Interviewer: How can a nanobody grip a helical surface where greasy leucines lie among charges of both signs? That is the problem posed by this site on 4-oxalocrotonate tautomerase from Paraburkholderia phenazinium.

The target is: MPGISVNLSGTPNAALSRTVARELTSLTCTLLDKKPVNTTVAVQYIALEDWFINEQSLAELGKNSFRLTVSITEGTNTKFQIAAYHKAAFELLSKLLDEVHPHSNVHVVECSAAGYGYEGVTQEYRHQHAS

The starting nanobody is: QVQLVESGGGLAKPGGSLRLSCVATGTSIRLSTLGWYRQAPGKDRELVAEIKPVGRTKYADSVKGRFTISRDDAKNAVYLQMSDLKSEDTAVYYCNIDAGELVGGGFITEDYWGQGTRVTVSS

Designer: Structures and outcomes here are computed from modelled interfaces, not measured. Numbering runs sequentially along each chain, with no antibody scheme, and every replacement is in the binder.

Interviewer: The first design has Arg56Ile and Leu102Lys. Arg56 in CDR2 forms a salt bridge with target Asp98, and Leu102 in CDR3 lies against target Ser26, Leu27, Thr30 and Leu31. What's the predicted effect on binding?

Designer: Negative. No reliable pose emerges, so the start remains the working design. Losing a salt bridge or pushing a charge against leucines could each be responsible.

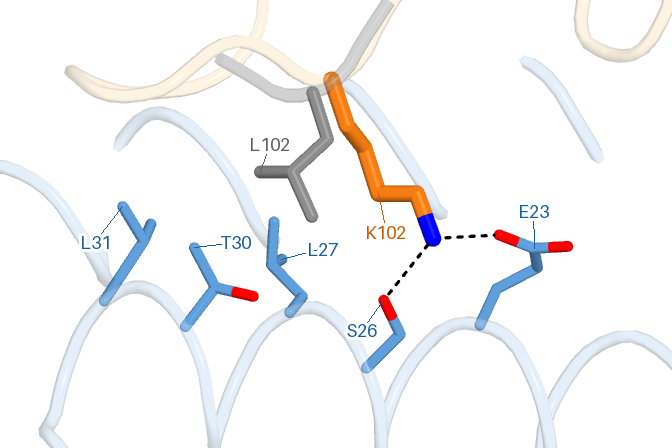
Leu102Lys near target Leu27, Thr30 and Leu31, with the old side chain gray, the new one orange and target residues blue. Each close-up shows one of several predicted models, with close polar atoms joined by dashes; some don't hold up in repeat predictions, and the text doesn't count them.

Interviewer: Next are Ile29Phe and Gly100Leu. Ile29 in CDR1 has no lasting target contact, and Gly100 in CDR3 grazes target Lys95. A predicted gain or loss?

Designer: Seemingly a gain, and this becomes the working design. Phe29 makes no steady contact either, but Leu100 rests on Lys95, whose long carbon stem may offer it a greasy surface. Binder Lys52 gains a hydrogen bond to the Lys95 backbone. Binder Phe107 picks up target Leu27, while it and Thr109 leave Lys95, and Leu102 leaves target Ser26. Neither replacement can take sole credit.

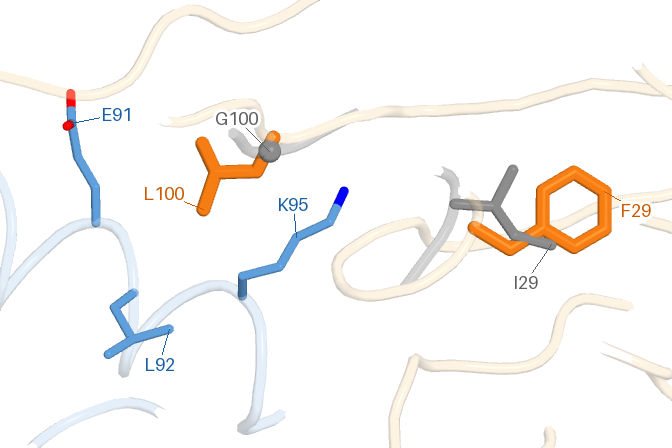
Gly100Leu and Ile29Phe, with target Glu91, Leu92 and Lys95.

Interviewer: Arg56 now bonds to target Asp98 and the Leu96 backbone, while Gly104 in CDR3 brushes target Leu31. Do Arg56Ser and Gly104Glu strengthen the predicted hold?

Designer: Yes, greatly, and both are carried forward. Ser56 hydrogen-bonds to target Asp98, Glu104 has no steady partner, and Lys52 gains a bond to the target's Ser94 backbone. A smaller neighbor may let Lys52 settle, though the replacements' effects can't be separated.

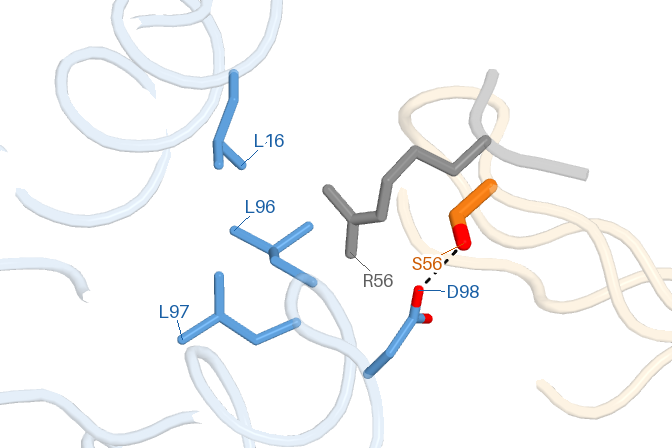
Arg56Ser beside target Leu96, Leu97 and Asp98.

Interviewer: Val54 in CDR2 sits against target Ala15, Leu16 and Thr19, and Val103 in CDR3 skims target Thr30 and Leu31. Good or bad for predicted binding: Val54Ile with Val103Ile?

Designer: Bad, so both valines stay. Ile54 trades Ala15 for target Leu96, and Ile103 only skims Leu31. The extra carbon at 54 may fit less well, but either could be the cause.

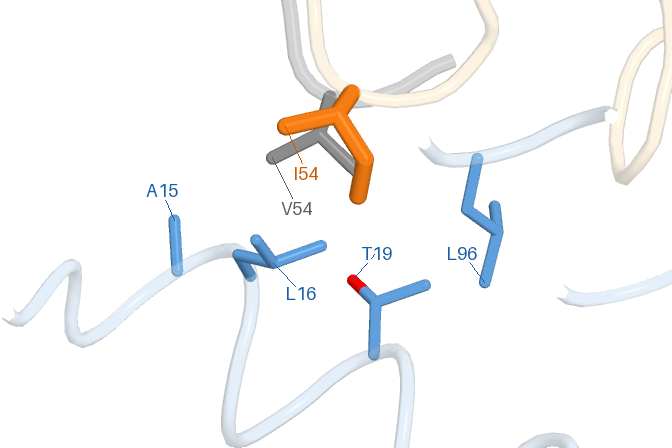
Val54Ile among target Ala15, Leu16, Thr19 and Leu96.

Interviewer: Arg30 in CDR1 forms a salt bridge with target Glu23, close to the like charge of target Arg22. Ala99 in CDR3 grazes target Lys95. What's the expected effect of Arg30Asn with Ala99Gln?

Designer: Negative. Asn30 hardly reaches Arg22 or Glu23, Gln99 still only grazes Lys95, and binder Pro53 loses contact with Lys95. The salt bridge may be worth more than relief from the neighboring positive charge.

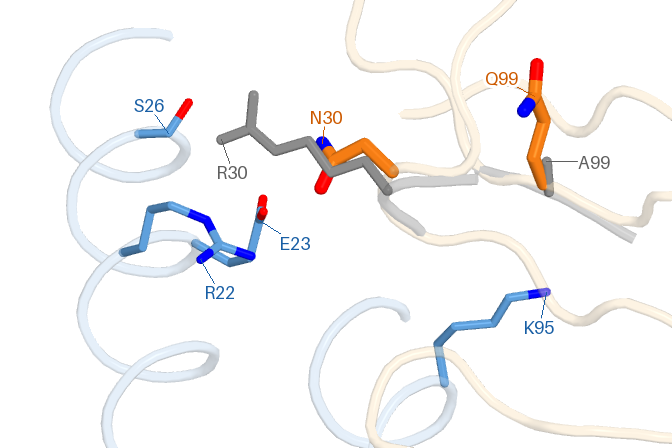
Arg30Asn and Ala99Gln, with target Arg22, Glu23 and Lys95.

Interviewer: Lys52 in CDR2 hydrogen-bonds to the target backbone at Ser94, Lys95 and Leu97, and Val54 covers the target's Leu16 patch. Is Lys52Asn with Val54Ile a predicted gain or loss?

Designer: Seemingly a large loss, with no dependable pose. Ile54 retained a pose earlier, which points toward Asn52. Lysine's long, positive side chain suits the backbone oxygens at a helix end, and asparagine is probably too short.

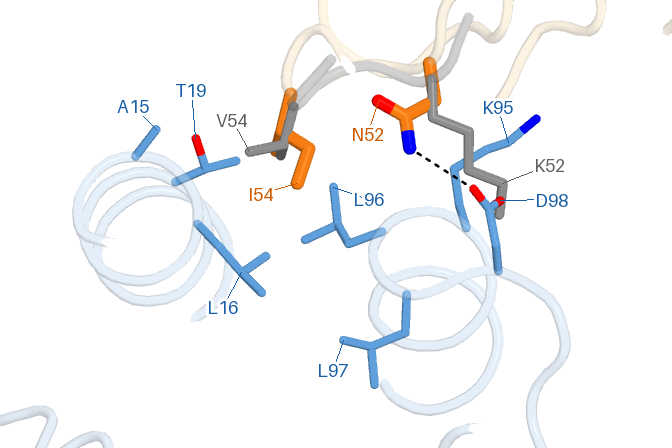
Lys52Asn and Val54Ile, with target Leu16, Lys95, Leu97 and Asp98.

Interviewer: The binder's own Asp98, in CDR3, holds target Lys95 by a salt bridge and a backbone hydrogen bond. Does Asp98Lys strengthen the modelled grip?

Designer: No, it gets much weaker. The backbone bond survives, but the salt bridge goes. This lone replacement sets positive against positive, which likely explains the cost.

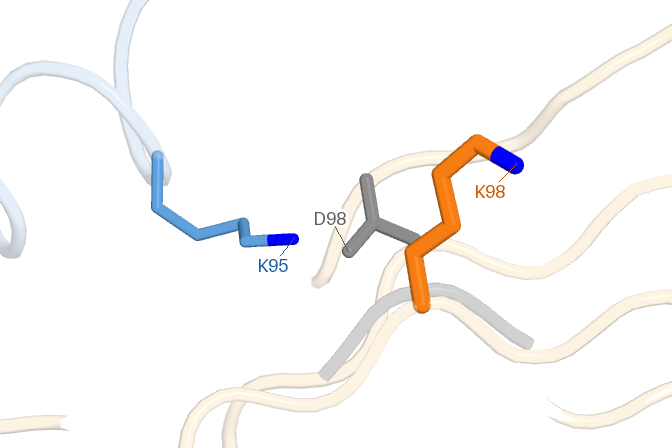
Asp98Lys beside target Lys95.

Interviewer: Binder Asp98 pairs with target Lys95, and Leu100 now leans on target Glu91 and Lys95. Good or bad in the prediction: Asp98Trp with Leu100His?

Designer: Very bad, with no convincing placement. Tryptophan can't form the salt bridge, and histidine is more polar than leucine, so both holds on Lys95 may suffer.

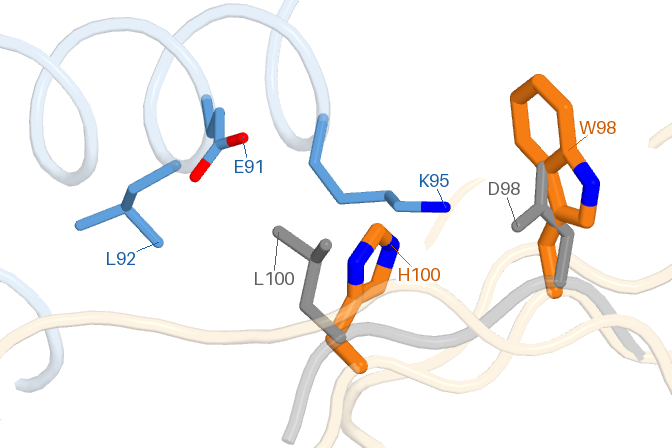
Asp98Trp and Leu100His laid onto the working design's pose, near target Glu91, Leu92 and Lys95.

Interviewer: Arg30Tyr and Val54Phe put rings where the binder meets target Glu23 and the Ala15, Leu16 and Thr19 patch. What's the computed effect?

Designer: Strongly negative, and the pose is uncertain. Tyrosine gives up the charge pairing and phenylalanine may be too bulky, but their shares are unknown.

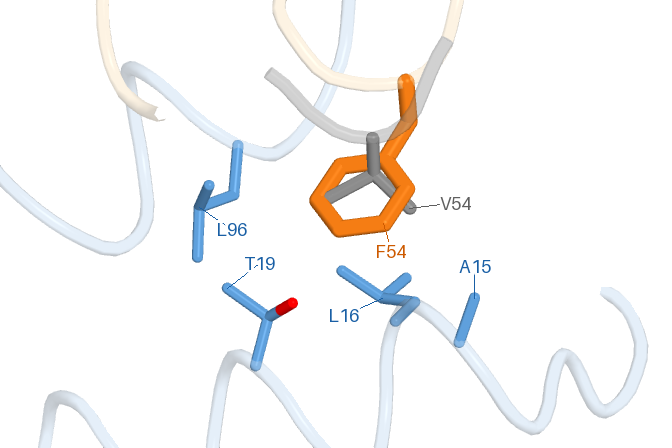
Val54Phe among target Ala15, Leu16, Thr19 and Leu96.

Interviewer: Lys52Asp with Val54Ile alters the residues on the target's helix end and Leu16 patch. A predicted gain or loss?

Designer: Seemingly a heavy loss, without a trustworthy pose. Aspartate can't donate lysine's hydrogen bonds, and it would probably be repelled by the backbone oxygens and target Asp98.

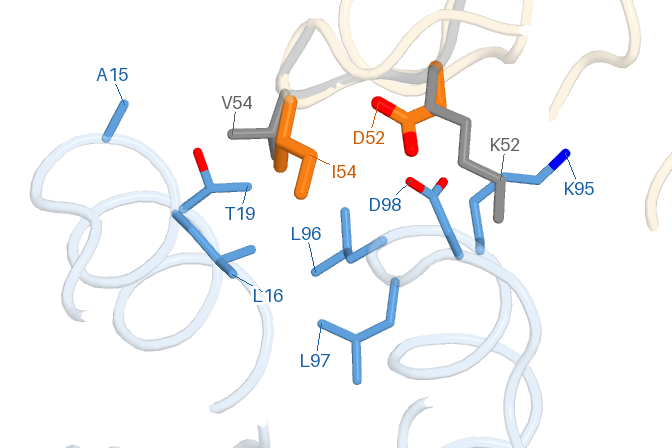
Lys52Asp and Val54Ile laid onto the working design's pose, near target Leu16, Lys95, Leu97 and Asp98.

Interviewer: Val103 only brushes target Thr30 and Leu31. Does Val103Glu strengthen predicted binding?

Designer: No, it stays roughly where it was, and valine is kept. Glu103 brushes the same residues, so its charge presumably remains in water.

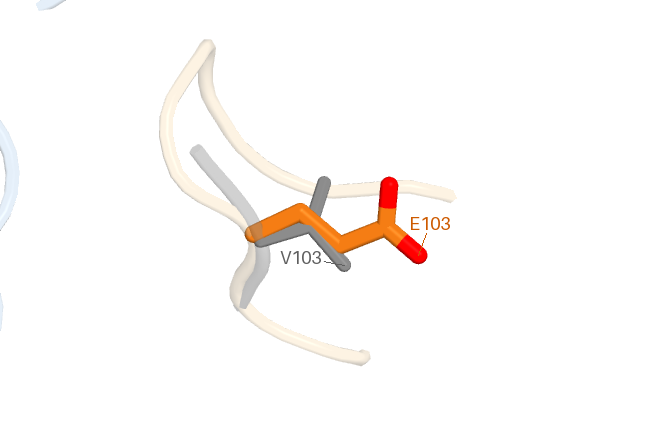
Val103Glu, with no target residue close enough to be drawn.

Interviewer: Leu100 lies on target Glu91 and Lys95, and Gly106 in CDR3 just reaches target Leu31. Good or bad for expected binding: Leu100Arg with Gly106Arg?

Designer: Very bad, and no clear pose results. Arg100 could in principle pair with Glu91, but Lys95 may repel it. Arg106 might also crowd the loop.

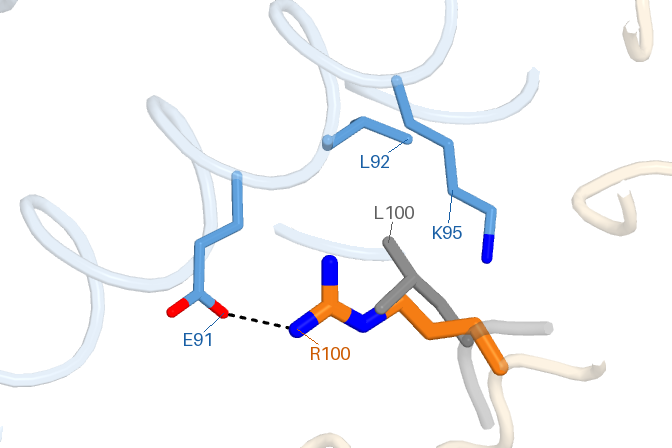
Leu100Arg beside target Glu91, Leu92 and Lys95.

Interviewer: Binder Asp98 bridges to target Lys95, and Val103 skims target Thr30 and Leu31. What's the predicted effect of Asp98Glu with Val103Ile?

Designer: Negative. Glu98 keeps the salt bridge and backbone bond, and Ile103 skims the same residues, so the contacts don't explain the drop.

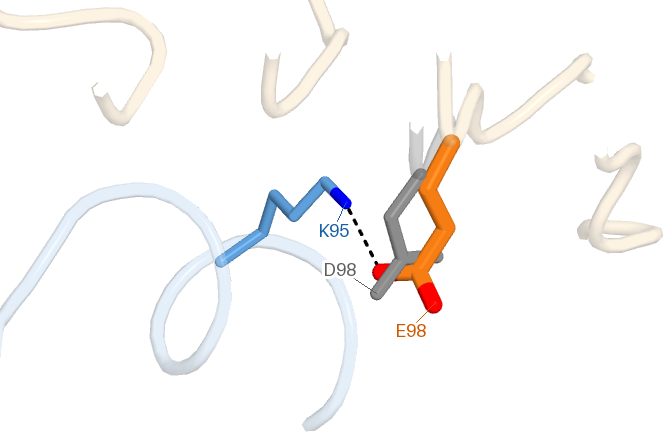
Asp98Glu beside target Lys95.

Interviewer: Phe107 in CDR3 nestles against target Leu27, Ala88 and Leu92. Is Phe107Tyr a predicted gain or loss?

Designer: Seemingly a gain, and it enters the working design. The ring keeps the same partners, while binder Arg30 gains a hydrogen bond to target Ser26 and Leu102 regains contact with it. The hydroxyl shows no bond of its own, so the benefit may come from a subtle reseating.

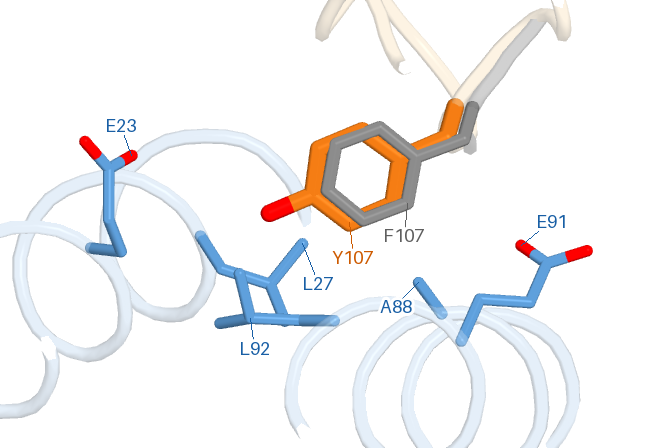
Phe107Tyr among target Leu27, Ala88 and Leu92.

Interviewer: Val54 still rests on target Ala15, Leu16 and Thr19. Does Val54Gln strengthen the computed hold?

Designer: No, binding gets weaker. Gln54 touches Leu16 and target Leu96 but loses Ala15 and Thr19. Like isoleucine, it shifts toward Leu96, suggesting that compact valine fits this patch better.

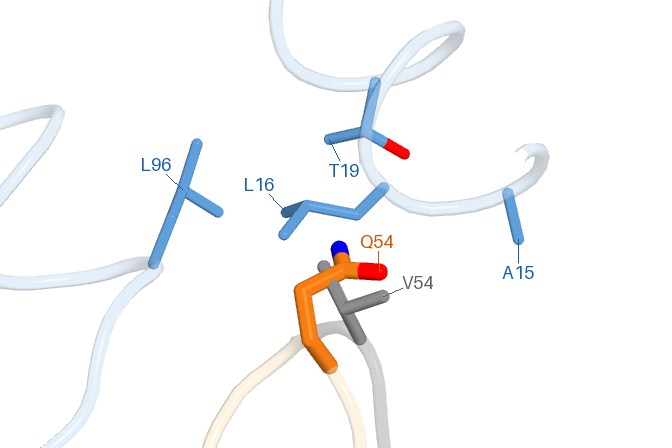
Val54Gln among target Ala15, Leu16, Thr19 and Leu96.

Interviewer: Lys52 now has a salt bridge to target Asp98 alongside its backbone bonds, and Val54 covers target Leu16. Good or bad in the model: Lys52Trp with Val54Leu?

Designer: Very bad, with no settled pose. Tryptophan lacks the charged tip, and leucine may overfill valine's place.

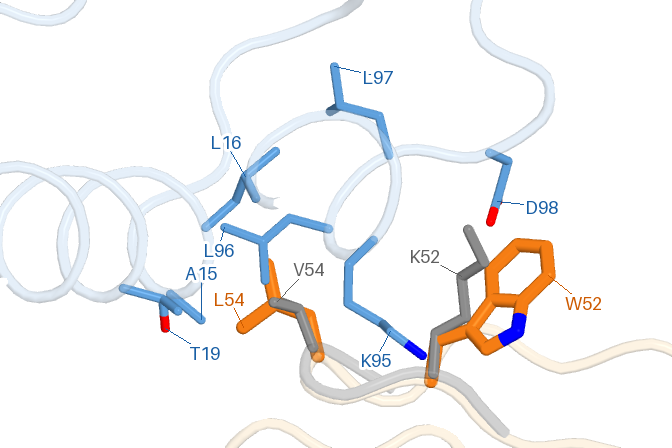
Lys52Trp and Val54Leu laid onto the working design's pose, near target Leu16, Lys95, Leu97 and Asp98.

Interviewer: Arg30 bonds to target Glu23 and Ser26, and Leu102 lies along target Ser26, Leu27 and Thr30. What's the expected effect of Arg30Phe with Leu102Thr?

Designer: Strongly negative. Phe30 leans on target Arg22 and Glu23 without polar bonds, and Thr102 has no steady contact. Binder Lys52 presses on target Asp98 but loses its Ser94 bond. Both lost pairing and lost packing probably contribute.

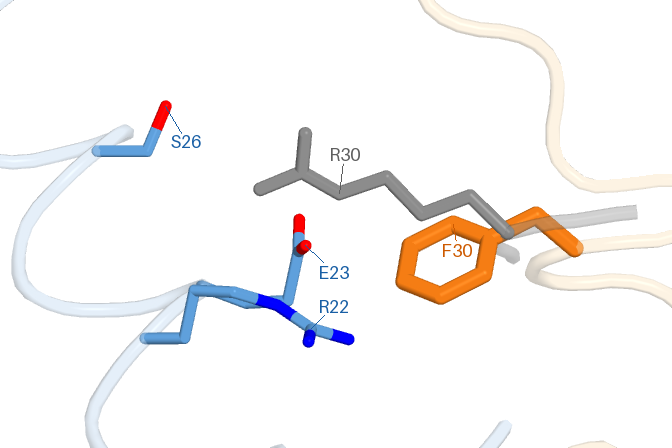
Arg30Phe beside target Arg22, Glu23 and Ser26.

Interviewer: Lys52 holds the target's helix end and Asp98, and Tyr107 covers target Leu27, Ala88 and Leu92. Is Lys52Ser with Tyr107Phe a predicted gain or loss?

Designer: Seemingly a large loss, with no credible pose. Phe107 simply restores the previous working design, which had a pose, so Ser52 is the likely cause. It has neither lysine's reach nor its charge.

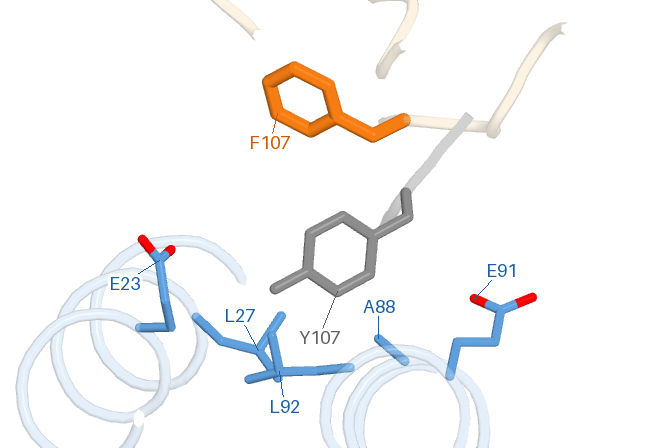
Tyr107Phe laid onto the working design's pose, near target Leu27, Ala88 and Leu92.

Interviewer: Which design is best overall?

Designer: The one carrying Ile29Phe, Arg56Ser, Gly100Leu, Gly104Glu and Phe107Tyr. It is predicted to bind far better than the start, with a confidently modelled interface.

Its sequence is: QVQLVESGGGLAKPGGSLRLSCVATGTSFRLSTLGWYRQAPGKDRELVAEIKPVGSTKYADSVKGRFTISRDDAKNAVYLQMSDLKSEDTAVYYCNIDALELVEGGYITEDYWGQGTRVTVSS

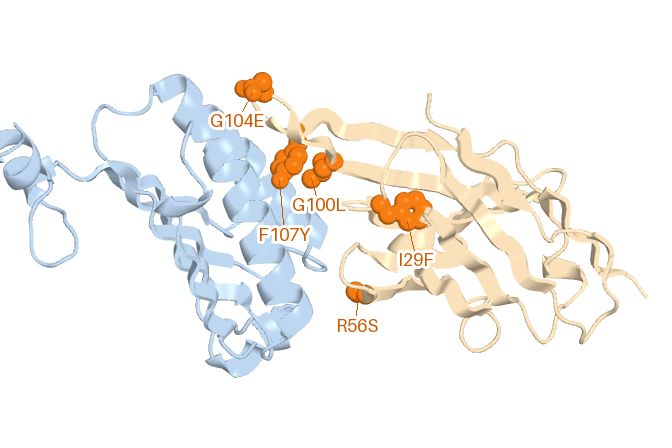
The final complex, with the target pale blue, the binder pale orange and side chains that differ from the start as orange spheres.

Interviewer: What does this target want from a binder?

Designer: The predictions favor well-placed charges around close nonpolar packing. That means binder Lys52 at the target's helix end and Asp98, binder Asp98 against target Lys95, and binder Arg30 against target Glu23 and Ser26. Serine suffices at binder position 56.

For packing, they favor compact Val54 on target Ala15, Leu16 and Thr19, Leu100 on target Glu91 and Lys95, Leu102 along target Leu27, and Tyr107 over target Leu27, Ala88 and Leu92. Binder Leu31 and Pro53 also pack, on target Leu92 and Leu96 respectively, but are never varied. Binder position 103 tolerates glutamate.

They disfavor giving up Lys52 or Arg30, a positive charge facing target Lys95, larger side chains at binder position 54, and polar replacements for Leu100 or Leu102. Much of that rests on paired replacements, so the cases for binder Asp98, Val54 and Tyr107, each varied alone, are the most direct.